# Substitutions at a nanobody's interface with an acylphosphatase

## The starting design

The target is an acylphosphatase from Actinomycetota, possibly one domain of the full protein, and the binder is a 119-residue nanobody (VHH).

Target sequence: MTQRRRVVAHGNVQGVFFRDSTRREAERRGVAGWAENLSDGTVGAVFEGPEADVEAMVEFVRGGPGHSTVDGLDVAVEEPEGLSGFLTR

Starting nanobody: QVQLQESGGGLVQSGGSLRLSCAASRNVSSFHEIGWYRQAPGNQRELVASIFDDGILRYVDSVKGRFTISRDIAENTVYLQMNSLNPEDTAVYYCKGTLLVRRVFNSYWGKGTQVTVSS

Folding the sequences together gives this model.
């Protein structure tokens, strides 16, 4: 069953390869979605896919991908939207 | 209060065209993401097309080349131009806008407009 999570990561998360590292892990797992820099200095991401893989992506970003330091992570459950592929913006 | 109102739905023959409008109660560029979703009977709601705040567009593969999403900032309206319609496009079409407030994304939905494509 497809699941969707939206996250907002706080900390030293922009300019540290967060989005690119997250995209590569998502592609490895076949998880759809995106990662994006937000104007308040945080990074947002959306993950869609099988529950186990989506949960793994949430834990991956909690751990601070790339050179990032994540000191907080907001996680929300959302309804799937039929996404394919993973992009960065 | 955020309000979204769809219009432009109706009955159209296969191969025909329709243009949907979503009138927003706030500047359409202030949404983090705004776009169109559809739901056919017995199916889950799915993305059709959306626009991010920076102008990047997304389309589901089944509508690429046939549908075009656009926005008119002066009129606070998002459009979906639907060309080459086929019966599989029959659904209720919803406008959805997403805002980021205090690190939380909030979604707002219109009430939907029916599109019916006859063979």
């Amino acid at each position: 069953m497809t699941q969707r999570r939206r996250v907002v990561a706080h900390g030293n998360v922009q300019g540290v390869f967060f989005r690119d590292s997250t995209r590569r892990e998502a592609e490895r797992r076949g998880v759809a979605g995106w990662a994006e820099n937000l104007s308040d200095g945080t990074v947002g991401a959306v993950f869609e896919g099988p529950e186990a893989d989506v949960e793994a992506m949430v834990e991956f970003v909690r751990g601070g991908p790339g050179h990032s330091t994540v000191d907080g992570l907001d996680v929300a459950v959302e309804e799937p939207e039929g996404l394919s592929g993973f992009l960065t913006r | 209060q955020v309000q979204l109102q769809e219009s432009g739905g109706g009955l159209v023959q296969s191969g025909g065209s329709l243009r949907l409008s979503c009138a927003a109660s706030r500047n359409v560029s202030s949404f983090h993401e705004i776009g169109w979703y559809r739901q056919a009977p017995g199916n889950q709601r799915e993305l059709v097309a959306s626009i991010f705040d920076d102008g990047i567009l997304r389309y589901v593969d089944s509508v690429k080349g046939r549908f075009t999403i656009s926005r008119d900032i002066a009129e606070n309206t998002v459009y979906l131009q639907m060309n080459s319609l086929n019966p599989e496009d029959t659904a209720v079409y919803y406008c959805k806008g997403t805002l980021l407030v205090r690190r939380v994304f909030n979604s707002y939905w219109g009430k939907g407009t029916q599109v019916t494509v006859s063979s």

Residues are numbered sequentially along each chain, without an antibody numbering scheme. All structures and effects are computed, and none has been confirmed by experiment.

The nanobody sits mainly against the target's strands. In CDR3, F105 packs on target R6 and V8, L100 covers target L38, and R103 packs on and hydrogen-bonds to target H10 while forming a salt bridge with target D74. In CDR2, F52 rests on target W34 and R89, R58 on target W34 and L87, and both D53 and D54 pair with target R89. In CDR1, H32 hydrogen-bonds to target E36.

The target's loop residue E81 is held by framework Y37 and L47 and by a salt bridge from CDR3 K96. Like charges also meet here, with binder E33 near target E81 and binder K96 near target R4.

Each step modifies the working design, meaning the best so far, and is compared with it.

## CDR3 and CDR2 on the target's strands

Step 1. Think of K96→E/F105→L as a large downgrade to predicted binding. No reliable pose emerges. Glutamate would repel target E81 where lysine attracts it, and leucine offers target R6 and V8 less surface than a ring. Either could be responsible.

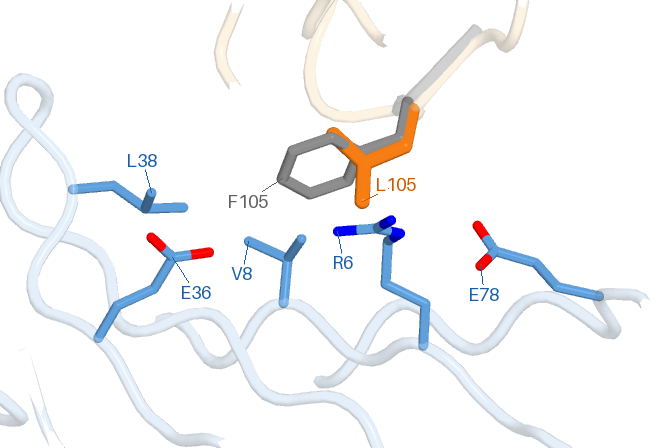
F105→L, overlaid on the earlier pose near target R6 and V8, with the old side chain gray, the new one orange and target residues blue. Dashes in these pictures mark polar contacts in a single prediction; the description keeps to bonds found in a majority of the models.

Step 2. The R103→L variant's predicted binding falls far below that of the working design. Its placement is uncertain, but leucine can supply neither the hydrogen bond to target H10 nor the salt bridge to target D74, which probably matters.

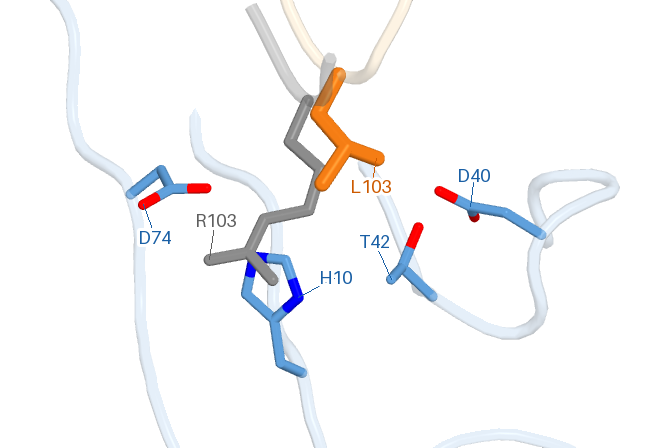
R103→L beside target H10, D40 and D74.

Step 3. The bottom line on F52→W/F105→Y is poorer predicted binding. Both positions stay aromatic, yet the complex is no longer modelled with confidence. Tryptophan may crowd target W34 and R89, or the added hydroxyl may sit badly near target V8.

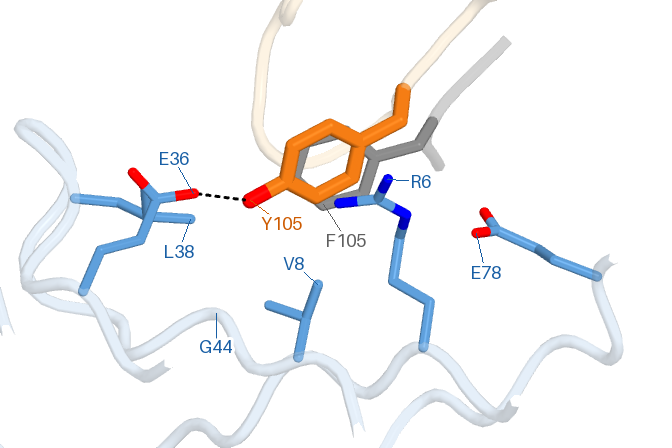
F105→Y beside target R6, V8 and E36.

Step 4. For D53→W/F105→P, predicted affinity declines steeply, with no dependable pose. Tryptophan removes a charge partner of target R89, while proline takes the ring off target R6 and V8 and may distort CDR3.

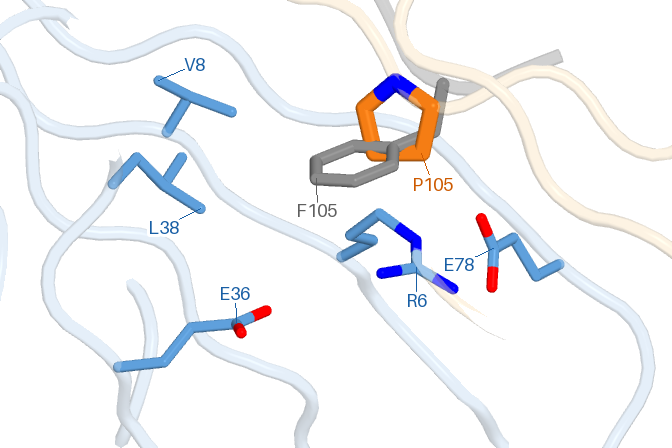
F105→P, overlaid on the earlier pose near target R6 and V8.

Step 5. R103→Q amounts to a downgrade in predicted binding, though a milder one than leucine. The pose is again unresolved. Glutamine can hydrogen-bond, but it is shorter than arginine and uncharged, so polarity alone appears insufficient beside target H10.

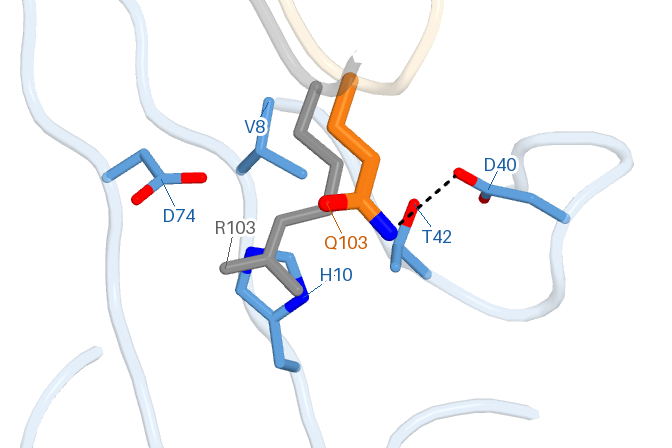
R103→Q beside target H10, T42 and D74.

## Around target L38, L87 and H10

Step 6. The I56→Y/L100→R variant is predicted to outperform the working design. Binder I56 only grazes target R89, whereas Y56 packs on target L87. R100 keeps the packing on target L38 and adds a salt bridge to target D40, suiting a hydrophobic patch with an acidic rim.

Elsewhere, binder R45 gains a backbone hydrogen bond to target G82, binder E46 packs on that glycine, binder K96 packs on target E81, and binder F105 leaves target V8. Both substitutions are carried forward, their separate contributions unknown.

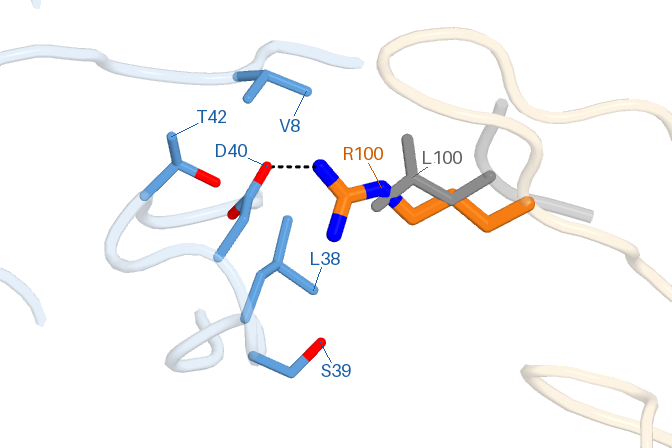
L100→R beside target L38 and D40.

Step 7. The net result of H32→R/R58→L is much poorer predicted binding. No trustworthy pose shows why. Arginine may not reproduce histidine's hydrogen bond to target E36, and leucine lacks the reach and polar tip of R58 beside target L87.

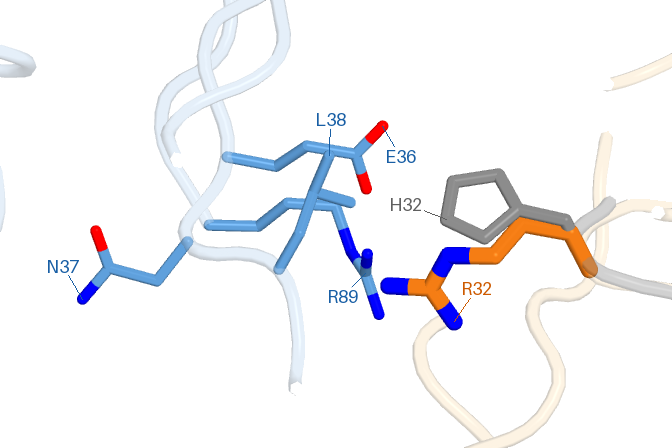
H32→R, overlaid on the earlier pose near target E36 and R89.

Step 8. With Y56→F/R103→Y, predicted affinity improves over the working design. F56 packs on target R89 as well as L87. Y103 gives up the hydrogen bond to target H10 and the salt bridge to target D74, and instead packs on target V8 and H10. The contacts of binder R45 and E46 with target G82 lapse.

A charge at binder position 103 is thus dispensable in this setting, perhaps because a broad ring covers the strand in a way that leucine and glutamine cannot. Both substitutions enter the working design.

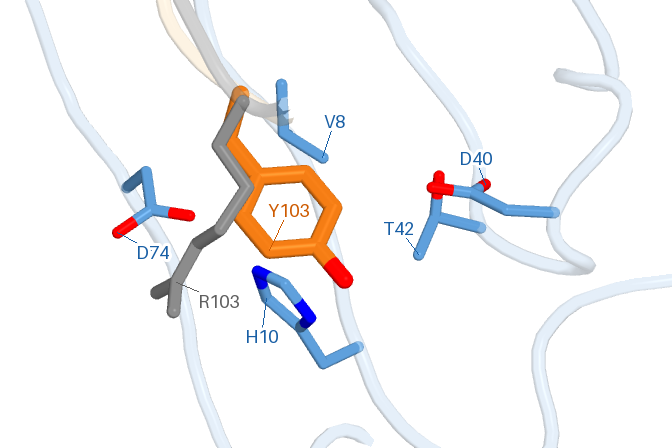
R103→Y beside target V8, H10 and D74.

## Near the target's charged residues and L87

Step 9. Consider F56→L/K96→R a large downgrade to predicted binding. L56 still touches target R89 but loses target L87. R96 keeps the salt bridge to target E81, but no longer packs on it and now lies near target R6 as well as R4. Lost packing and added repulsion are both plausible causes.

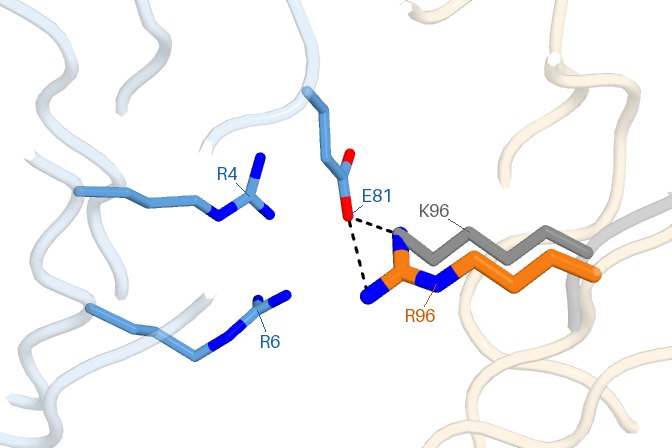
K96→R among target R4, R6 and E81.

Step 10. In modelled binding, the R58→D/Y103→A variant trails the working design by a wide margin. D58 still packs on target L87, though with its charge reversed. A103 touches target V8 and D74 but not H10, and binder L47 loses its backbone hydrogen bond to target E81. The shorter side chains seem to loosen separate parts of the interface.

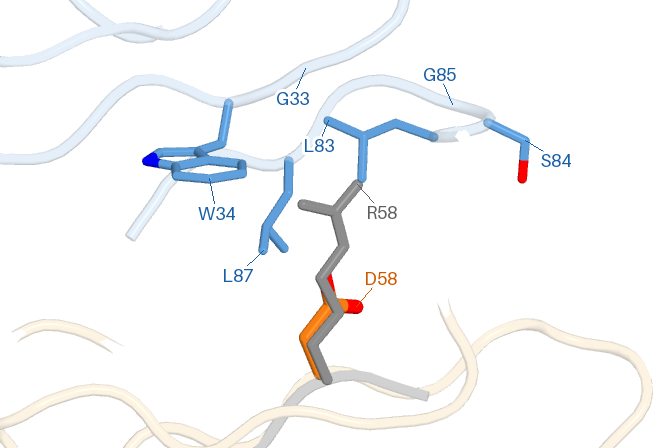
R58→D beside target W34, S84, G85 and L87.

Step 11. The bottom line on R100→I/Y103→Q is far weaker predicted binding. I100 loses the salt bridge to target D40 and only brushes target L38. Q103 leaves target V8 and H10 for a marginal contact with target D40. Much of CDR3's hold on this patch is gone.

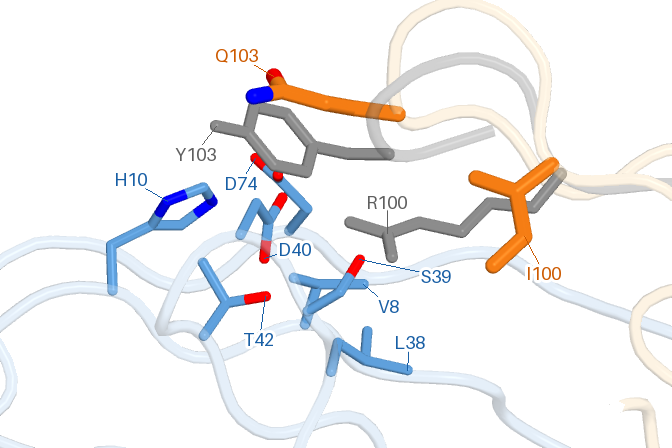
R100→I/Y103→Q beside target V8, H10, L38 and D40.

Step 12. For R58→M/K96→Y, predicted affinity drops sharply, and the nanobody cannot be placed reliably. Each substitution removes a positive charge, and tyrosine cannot replace lysine's salt bridge to target E81. Methionine might still pack on target L87 but lacks arginine's hydrogen-bond donors.

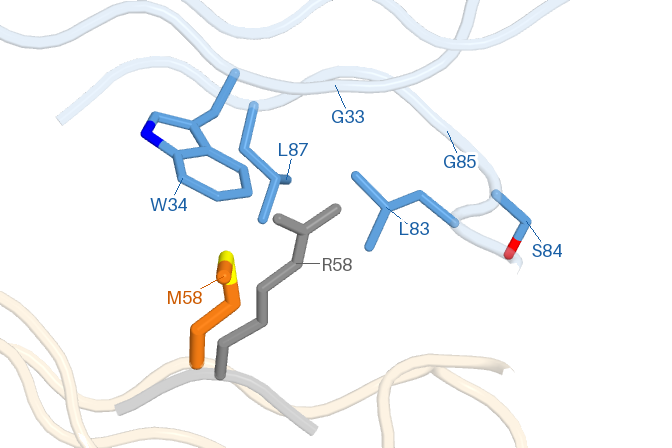
R58→M beside target W34, G85 and L87.

Step 13. Think of R100→V/Y103→R as a major downgrade to predicted binding. V100 makes no consistent contact with the target. R103 packs on target V8 and H10, hydrogen-bonds to H10 and takes over the salt bridge to target D40. Supplying that salt bridge from another position appears not to compensate for uncovering target L38 and losing the tyrosine ring.

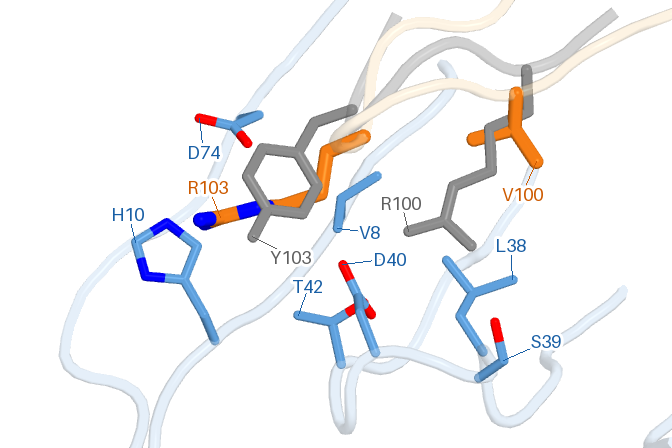
R100→V/Y103→R beside target H10, L38 and D40.

## CDR2 and CDR1 around target W34 and R89

Step 14. The F56→Y variant is predicted to underperform the working design. Both rings pack on target L87 and R89, so the contacts do not explain the difference. The hydroxyl may be costly to bury. This lone reversal suggests that Y56→F contributed to the gain in step 8.

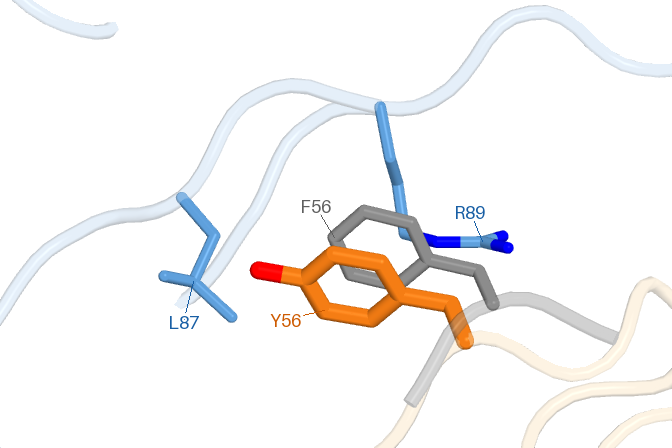
F56→Y beside target L87 and R89.

Step 15. F56→L/Y103→D comes down to much poorer predicted binding, without a settled pose. The pair removes the rings that cover target L87 and H10, and aspartate would also bring a negative charge toward target D40 and D74.

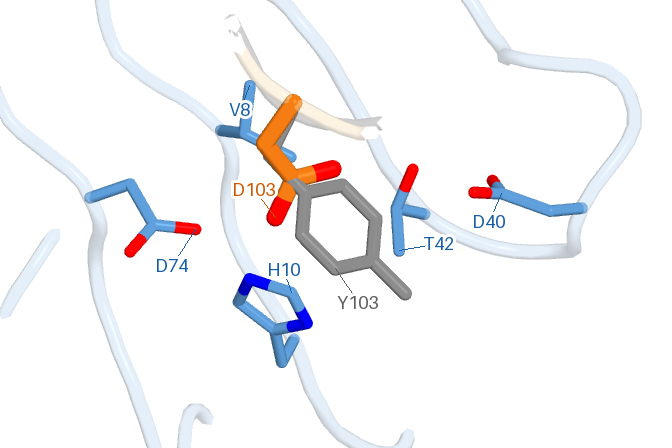
Y103→D, overlaid on the earlier pose near target H10, D40 and D74.

Step 16. With F56→W/R58→F, predicted affinity falls far below that of the working design, and the pose is uncertain. Both original side chains pack on target L87, so bulkier rings may compete for room. Losing arginine's polar end could also contribute.

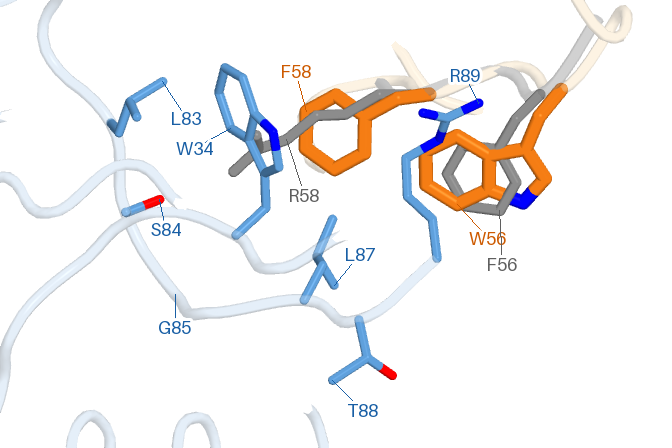
F56→W/R58→F beside target W34, L87 and R89.

Step 17. F52→L/R100→N represents a large downgrade to predicted binding. No convincing pose is found. Leucine lacks the flat face that F52 presents to target W34 and R89, and asparagine cannot form R100's salt bridge with target D40.

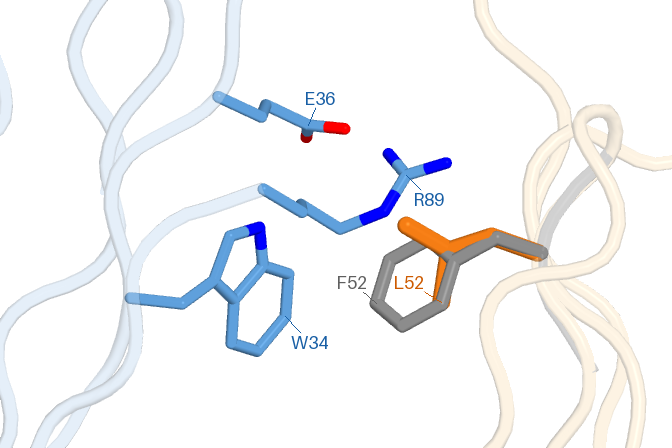
F52→L, overlaid on the earlier pose near target W34 and R89.

Step 18. The E33→D variant's predicted binding far surpasses that of the working design. The contacts do not account for this: either acid only skims target W34, and binder K96 stops packing on target E81 while keeping its salt bridge. A shorter side chain might hold its charge farther from target E81, which binder E33 approaches in the starting design, but this is conjecture. The substitution is kept.

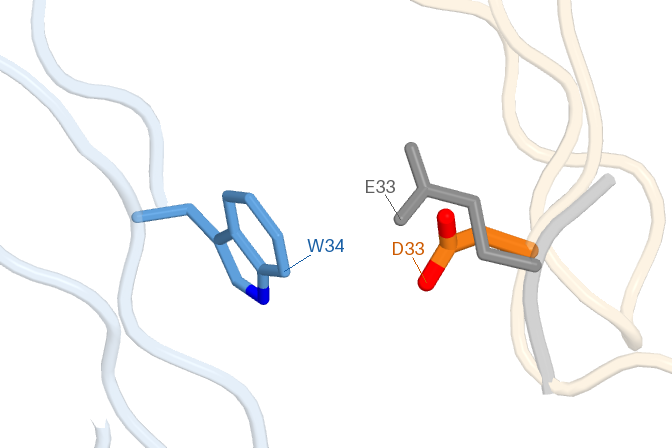
E33→D beside target W34.

## The complete interface

The best design overall is that of step 18, carrying E33→D/I56→F/L100→R/R103→Y. Its interface is modelled with confidence, and its predicted binding is far better than that of the starting design.

Final nanobody: QVQLQESGGGLVQSGGSLRLSCAASRNVSSFHDIGWYRQAPGNQRELVASIFDDGFLRYVDSVKGRFTISRDIAENTVYLQMNSLNPEDTAVYYCKGTLRVRYVFNSYWGKGTQVTVSS

In this complex, binder R58 hydrogen-bonds to the backbone of target G33, S84 and G85, which may explain why no variant replacing it fares well. Binder L47 makes backbone hydrogen bonds with target E81 and G82 and packs on target L83, while framework W109 packs on target E81.

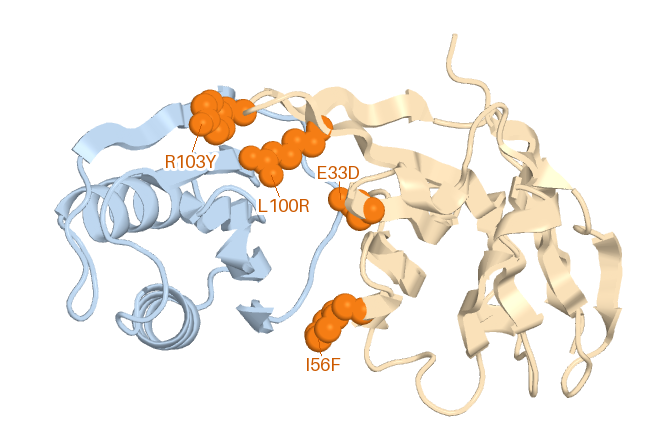
The final complex, with the target pale blue, the binder pale orange and the side chains that differ from the start as orange spheres.

## What the target wants from a binder

The predictions favor aromatic rings on the target's strands: binder F52 on target W34 and R89, F56 on target L87 and R89, Y103 on target V8 and H10, and F105 on target R6. At binder position 56, phenylalanine is preferred to tyrosine.

Around these rings, they favor matched polar partners. Binder R100 both covers target L38 and reaches target D40, K96 pairs with target E81, and D53 and D54 pair with target R89. Binder R58 engages the target backbone, and H32 hydrogen-bonds to target E36. At binder position 33, aspartate is strongly preferred to glutamate, for reasons that remain unclear.

The predictions disfavor replacing the rings with aliphatic residues or tryptophan, shortening the side chains at binder positions 100 and 103, replacing K96 or R58, and pointing acids at the target's acidic residues. Most of these cautions rest on paired substitutions, so they are less certain for individual residues than the isolated results at binder positions 33, 56 and 103.